Q: What surface does this nanobody cover on its target, a chemoreceptor zinc-binding domain-containing protein from Cytophagales?

A: Mainly one side of a helix near the start of the chain, with both polar and hydrophobic side chains. All structures and outcomes here are computed from models of the interface, not measured.

Q: Here is the target: MSNELKQDFETATVKHLLFKSKLRSFLHGSNTDEAPIRDPEVCLLGQWIRNHGLPVYGQLRETQQLDRQHRLVHQVASRLMDLKLAGRSEEALAGFAEIEAVSEKIVLLLQTMQQKLRNGA

And the starting nanobody, numbered sequentially along its chain: QVQLVESGGGLVQAGGSLRLSCVVSGSISSNNIIGWYRQAPGKQRELVAAITSSGGTIYVDSVKGRFTISKDNAKKTVYLQMNSLKPEDTADYFCNLFNIDDPGDRVWGQGTQVTVSS

Structure prediction before any mutation:
């Protein structure tokens, strides 16, 4: 229940925010490594989901939903990056709204998981 | 109103160590994330490490095992211990604070320069 649980979910949330920041930077022309943005298995949150979230919290329905939304956000990100590289930067930036929508679900799922585990799940 | 003041930068030879300090003035909430970022010439500012109010830490791969972020709540100070420094660590280092519930509203310090010579 402890501080350890709070640390887990706070760092998972920050890992997601790092993904969003990198994607936004790429869409604005930054020369950054594409792999953590495109590949959910390279992403810091993705590593957490695979190595910790699913093994430790996988009985929660929200953990499975988190995995699905996380994979979806990377699919959207990859599409936006392709648009940027194809010279369609305005479309790519407009599509960031979809990233924000999925990201909101990811953060809510992390919060819900923490609340359920704090309450003795 | 929160303000951040960095210190501890300087010139150091490769393989050396530096400890950066970020002193926070004002109130720190339980939802605040404090991090160190760096910006090399011609590059965008990038995260190096972050620490949560509960003490959880995050590091980017390029510094894992060499850098340690820590905090002293009594002094309202966040530290970045940088060991085994490399020339590619040369950058302006910035302290940052944001609330996890409003991650777009960020407070930045003025920065401290770290130069690692070969």
């Amino acid at each position: 229940m402890s501080n350890e649980l709070k640390q887990d979910f706070e760092t998972a949330t920050v890992k997601h925010l790092l993904f969003k920041s990198k994607l936004r930077s790429f869409l604005h022309g930054s020369n950054t490594d594409e792999a953590p943005i495109r590949d959910p298995e390279v992403c810091l949150l993705g590593q957490w989901i695979r190595n910790h979230g699913l093994p430790v919290y996988g009985q929660l329905r929200e953990t499975q939903q988190l995995d699905r939304q996380h994979r979806l956000v990377h699919q959207v990100a990859s599409r936006l990056m392709d648009l940027k590289l194809a010279g369609r930067s305005e479309e790519a930036l407009a599509g960031f709204a979809e990233i924000e929508a999925v990201s909101e679900k990811i953060v809510l799922l992390l919060q819900t998981m923490q609340q359920k585990l704090r309450n003795g799940a | 109103q929160v303000q951040l003041v960095e210190s501890g930068g300087g010139l150091v030879q490769a393989g050396g160590s530096l400890r950066l300090s970020c002193v926070v003035s004002g109130s720190i909430s339980s939802n605040n994330i404090i991090g160190w970022y760096r910006q090399a010439p011609g590059k965008q500012r990038e995260l190096v490490a972050a620490i949560t109010s509960s003490g959880g830490t995050i590091y980017v791969d390029s510094v894992k095992g060499r850098f340690t972020i820590s905090k002293d709540n009594a002094k309202k100070t966040v530290y970045l211990q940088m060991n085994s420094l490399k020339p590619e660590d040369t950058a302006d280092y910035f302290c940052n604070l944001f609330n996890i519930d409003d991650p777009g509203d960020r407070v930045w310090g003025q920065g401290t320069q770290v130069t690692v010579s070969s």

What does Ile58→Tyr do in the binder's CDR2?

A: It is predicted to bind far worse. Ile58 rests against the target's Thr11, Val14 and Lys15, and with tyrosine the binder has no reliable placement. The large ring probably fits poorly where a compact, branched side chain sits.

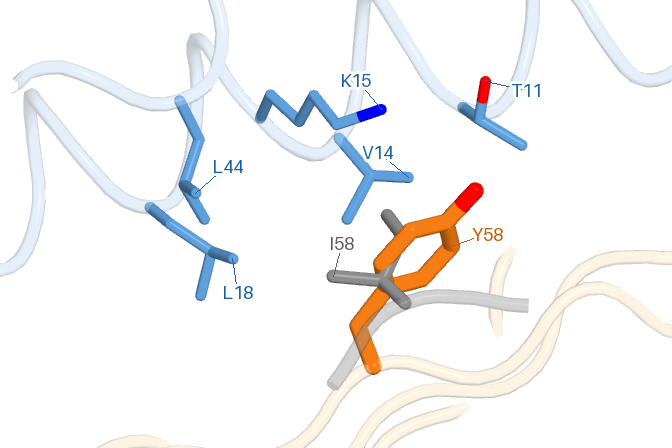
Ile58→Tyr beside target Thr11, Val14 and Lys15, with the old side chain gray, the new one orange and target residues blue. These views use one predicted model apiece and draw its polar contacts as dashes; only those that persist from model to model count as bonds in the text.

Q: What about Gly56→Val in CDR2 with Asp101→Phe in CDR3?

A: The modelled interface improves greatly, making this the best design so far. Gly56 only grazes the target's Gln7 and Thr11, while valine settles against both. Likewise, Phe101 lies against the target's Gln111, which aspartate hardly reaches. The binder shifts: its framework Leu47 gains target Ser21 and its Ser54 gains a backbone hydrogen bond to Glu10, while its Ile33 leaves Val14 and its Ile58 leaves Thr11 and Lys15. Both swaps plausibly fill space with hydrophobic surface, but their shares cannot be separated.

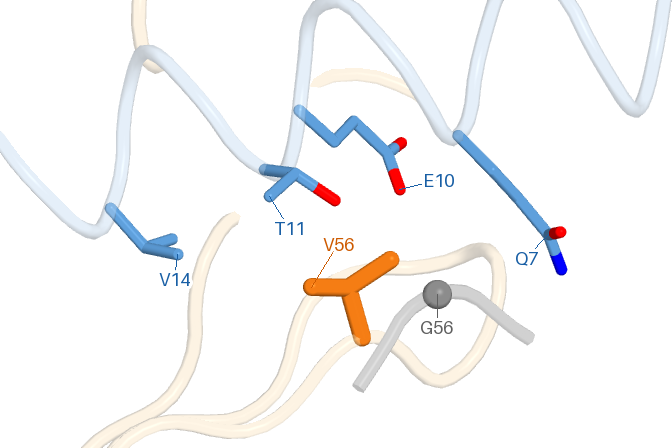
Gly56→Val with target Gln7, Glu10, Thr11 and Val14.

Q: Keeping those two, what follows from Ser30→Arg in CDR1 and Ile58→Gly?

A: The predicted effect is strongly negative. Ser30's backbone hydrogen bond to the target's Lys6 disappears, as does Ile58's contact with Val14. The binder moves, also losing the backbone bond from Ser54 to Glu10 and the contact of its CDR3 Ile100 with target Thr13. Arginine near a lysine may be repelled, and glycine has no side chain to cover Val14, so either could be responsible.

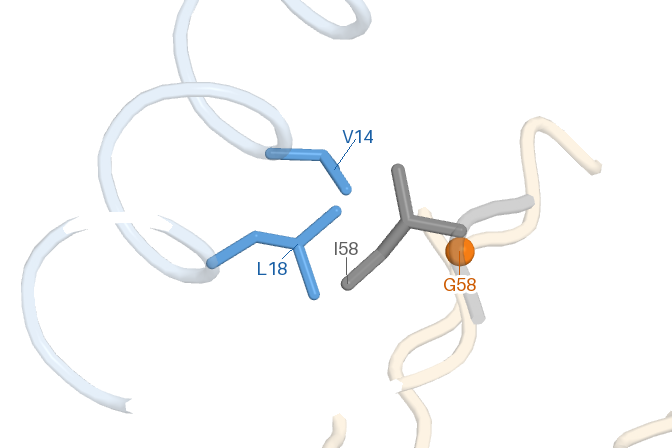
Ile58→Gly with target Val14 and Leu18.

Q: And Tyr59→Leu in CDR2 with Phe101→Tyr?

A: This pair is predicted to be very damaging. Beforehand, Tyr59 just brushes the target's Leu18 and Phe101 leans on Gln111; afterwards, the binding arrangement is uncertain. The added hydroxyl may be awkward to accommodate, or Tyr59 may support the binder's own structure.

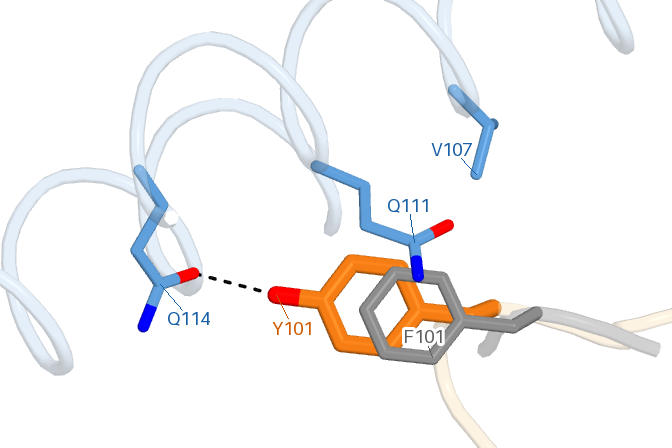
Phe101→Tyr with target Val107, Gln111 and Gln114.

Q: How does the design with Ser54→Ile in CDR2 and Phe98→Tyr in CDR3 fare?

A: It is predicted to destabilize the complex severely. Ser54 hydrogen-bonds to the target's Glu10 and makes backbone bonds with Gln7 and Glu10, while Phe98 covers Leu17. No dependable arrangement emerges for the variant. Isoleucine removes a hydroxyl from a polar site and tyrosine adds one near a hydrophobic site, and either might hurt.

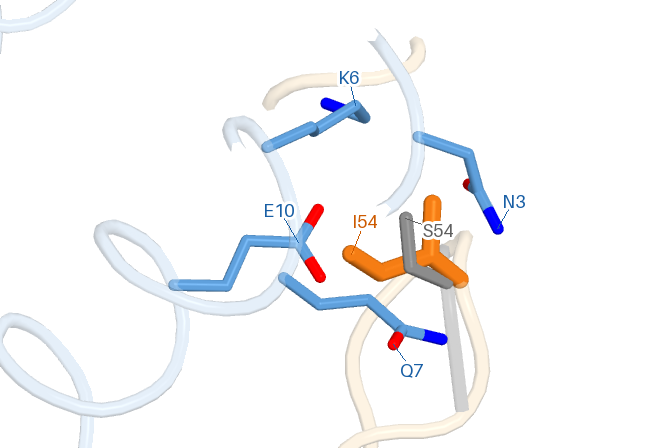
Ser54→Ile, laid onto the earlier design's pose, with target Asn3, Lys6, Gln7 and Glu10.

Q: What does Ile58→Ala do alone?

A: The modelled interface deteriorates sharply. Isoleucine covers the target's Val14, and with only a methyl group there the binder's position becomes unclear. Since tyrosine also fares badly, this spot seems to need a hydrophobic side chain of intermediate size.

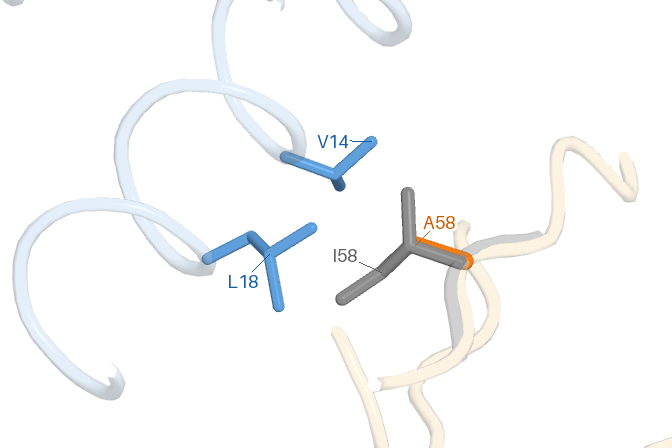
Ile58→Ala, laid onto the earlier design's pose, with target Val14 and Leu18.

Q: What happens with Val56→Ala and Tyr59→Gln?

A: The design is predicted to bind much worse. Val56 sits against the target's Gln7 and Thr11, Tyr59 skims Leu18, and the variant cannot be placed with confidence. Alanine probably fills less of the space, although the lost aromatic ring at 59 could matter too.

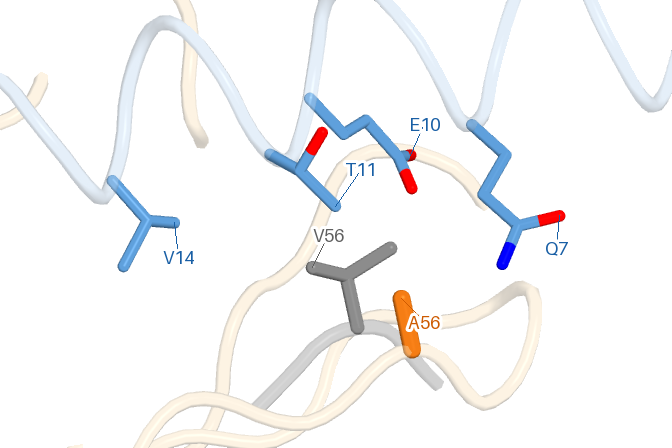
Val56→Ala with target Gln7, Glu10, Thr11 and Val14.

Q: How about Asp102→Asn and Pro103→Leu in CDR3?

A: The predicted effect is positive, and this becomes the best design so far. Neither original residue holds a consistent contact. Now Asn102 lightly meets the target's Val107 and Leu103 nestles against it, extending the interface on a second helical stretch. Leucine against valine is a natural hydrophobic match, though removing a charge or freeing the backbone from proline may also contribute.

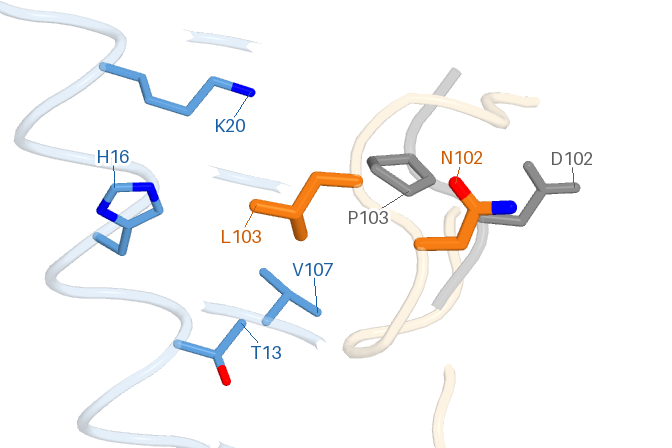
Pro103→Leu and Asp102→Asn with target Thr13, His16, Lys20 and Val107.

Q: From that design, what do Thr52→Phe in CDR2 and Phe101→Leu do?

A: They are predicted to be highly damaging. Thr52 touches and hydrogen-bonds to the target's Glu10, and Phe101 now spans Val107 and Gln111. With the swaps, the model finds no convincing docking. Phenylalanine at 52 cannot make that bond and may crowd the site, while leucine at 101 offers less surface.

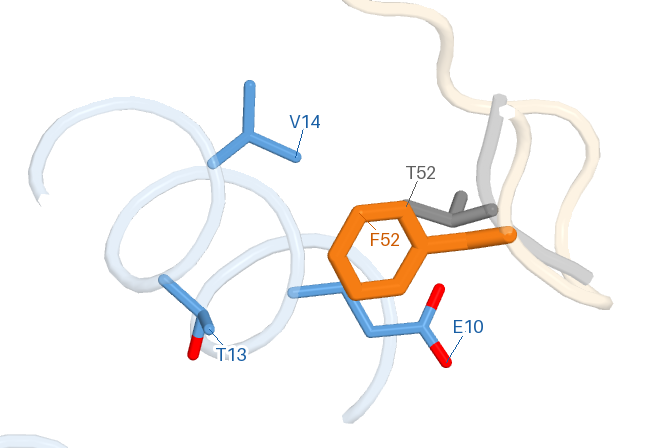
Thr52→Phe with target Glu10, Thr13 and Val14.

Q: And Thr52→Ser with Phe98→Leu?

A: The modelled interface deteriorates greatly. Serine keeps both the contact and the hydrogen bond with the target's Glu10. Leu98, however, scarcely reaches target Leu17, which phenylalanine covers, and the binder's Leu47 loses its contact there too. Poorer coverage of Leu17 is a plausible cause, but threonine's missing methyl group cannot be excluded.

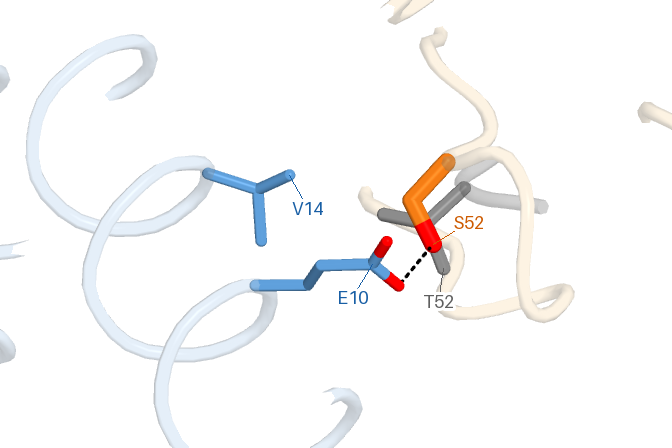
Thr52→Ser with target Glu10 and Val14.

Q: What does Phe98→Met do by itself?

A: It is predicted to stabilize the complex, and Met98 joins the best design so far. Methionine keeps the contact with the target's Leu17, and the binder's Leu103 gains one with Thr13. Leu47 again lets go of Leu17, so that loss need not be harmful. A long, flexible hydrophobic chain may reach Leu17 while letting CDR3 settle more closely.

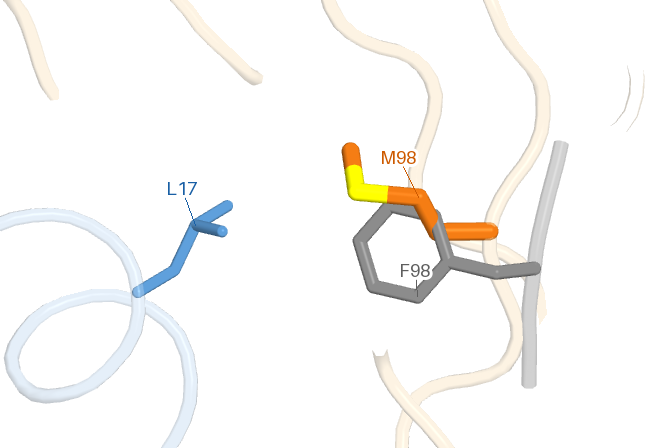
Phe98→Met with target Leu17.

Q: With Met98 in place, what about Ser30→Tyr?

A: The swap is predicted to be tolerated, without a clear gain, so Ser30 stays. The backbone hydrogen bond to the target's Lys6 survives and tyrosine adds contact with that lysine. The binder's framework Glu46 also gains a hydrogen bond to target Ser25. The contacts do not explain why these additions bring no benefit.

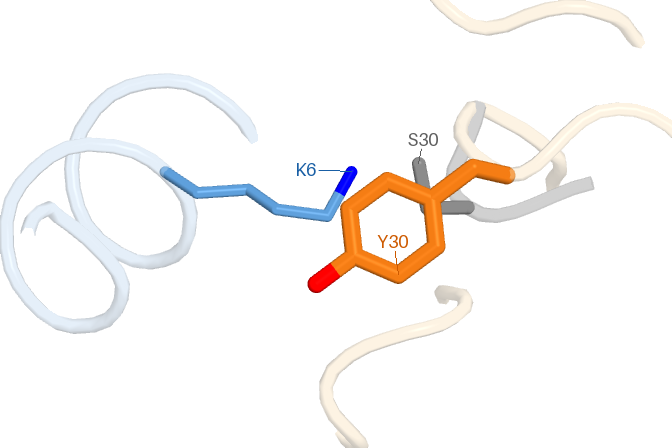
Ser30→Tyr with target Lys6.

Q: And Tyr59→Trp?

A: Predicted binding is about the same, and Tyr59 remains. Both rings only glance off the target's Leu18, so the extra bulk apparently has little to engage. The binder's Asp61 comes near the like-charged target Asp33, with no evident net cost.

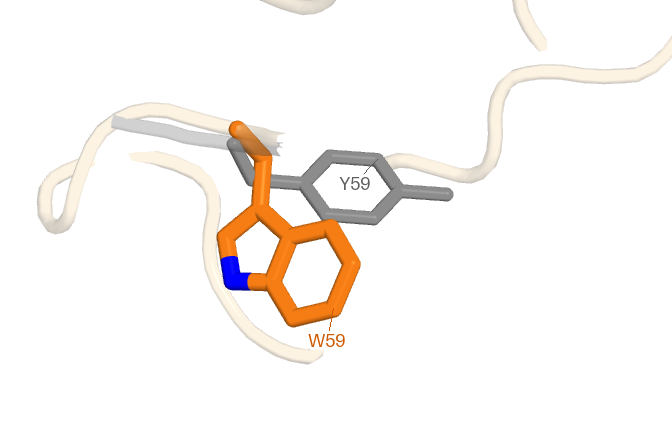
Tyr59→Trp, with no target residue close enough to be drawn.

Q: What comes of Ala50→Ser and Thr52→Ala, both in CDR2?

A: The design is predicted to bind far worse. Position 50 stays at the fringe of the target's Leu17. Ala52 still touches Glu10 but cannot hydrogen-bond to it, and the binder's Ser54 loses its backbone bond to Gln7. The thinner polar network is a likely cause, though serine near a leucine may add to the cost.

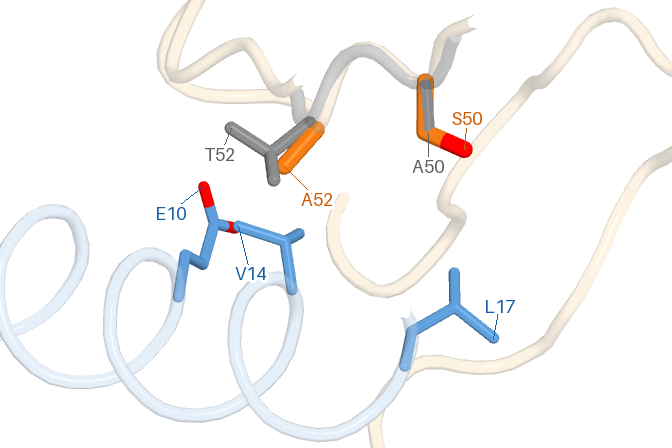
Thr52→Ala and Ala50→Ser with target Glu10, Val14 and Leu17.

Q: What does Ile100→Leu do in CDR3?

A: The predicted effect is neutral, so Ile100 is retained. Both side chains rest against the target's Glu10 and Thr13. They share size and hydrophobicity, and the position of the branch seems unimportant here.

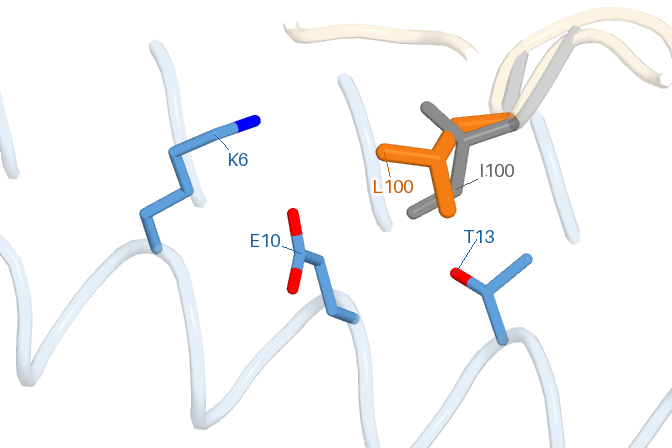
Ile100→Leu with target Lys6, Glu10 and Thr13.

Q: How about Ser54→Asp with Ile58→Thr?

A: They are predicted to destabilize the complex greatly. The binder docks differently: position 54 leaves the target's Gln7 and Glu10 to hydrogen-bond with Ser21 and Ser25, plus a backbone bond with Arg24, while position 58 moves from Val14 to Leu17. Aspartate would probably be repelled by Glu10 at the original site, and threonine offers Val14 less hydrophobic surface. The new bonds evidently do not compensate.

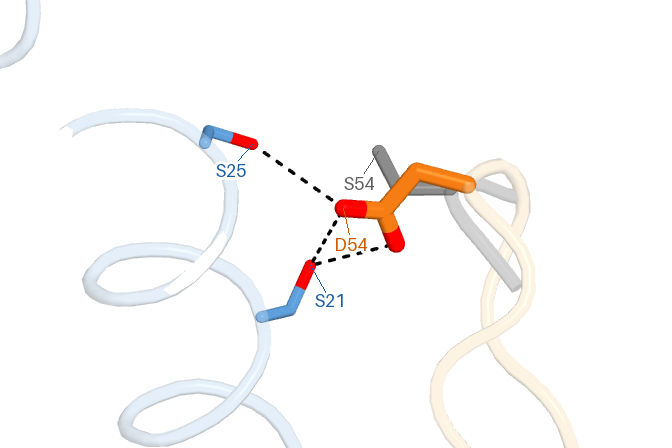
Ser54→Asp with target Ser21 and Ser25, the old binder laid onto the new pose.

Q: And Arg106→Asp in CDR3?

A: The predicted effect is strongly negative. Arg106 has only a faint contact with the target's Leu17, and aspartate has no lasting one. Yet the binder's Ile100 loses Glu10 and Thr13, and its Leu103 trades Thr13 for target Glu104. Reversing the charge and shortening the side chain seems to disturb how the whole loop sits.

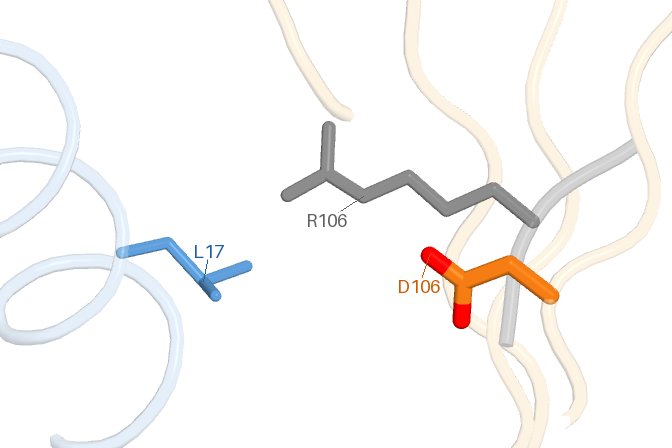
Arg106→Asp with target Leu17.

Q: Which design is best overall?

A: The one carrying Gly56→Val, Phe98→Met, Asp101→Phe, Asp102→Asn and Pro103→Leu. It is predicted to bind far better than the start, with a confidently modelled interface.

Its sequence is: QVQLVESGGGLVQAGGSLRLSCVVSGSISSNNIIGWYRQAPGKQRELVAAITSSGVTIYVDSVKGRFTISKDNAKKTVYLQMNSLKPEDTADYFCNLMNIFNLGDRVWGQGTQVTVSS

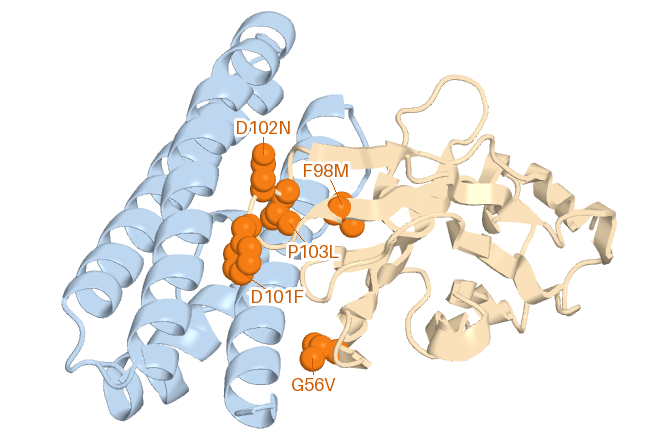
The whole final complex, with the target pale blue, the binder pale orange and side chains that differ from the start as orange spheres.

Q: What does this target want from a binder?

A: The predictions favor small hydroxyl side chains at binder positions 52 to 54, where threonine and two serines form hydrogen bonds around the target's Lys6, Gln7 and Glu10. Beside them, they favor Val56 against target Gln7 and Thr11, and Ile58 over Val14. In CDR3, they favor hydrophobic side chains: methionine at 98 on target Leu17, isoleucine or leucine at 100 on Glu10 and Thr13, phenylalanine at 101 on Gln111, and leucine at 103 bridging Thr13, Leu17 and Val107. Binder positions 30 and 59 accept a large aromatic ring without benefit.

The clearest things to avoid are alanine or tyrosine at binder position 58 and aspartate in place of Arg106. Removing the hydroxyls at 52 or 54, or bringing a negative charge toward the target's Glu10, also looks unfavorable, though that evidence comes only from paired swaps.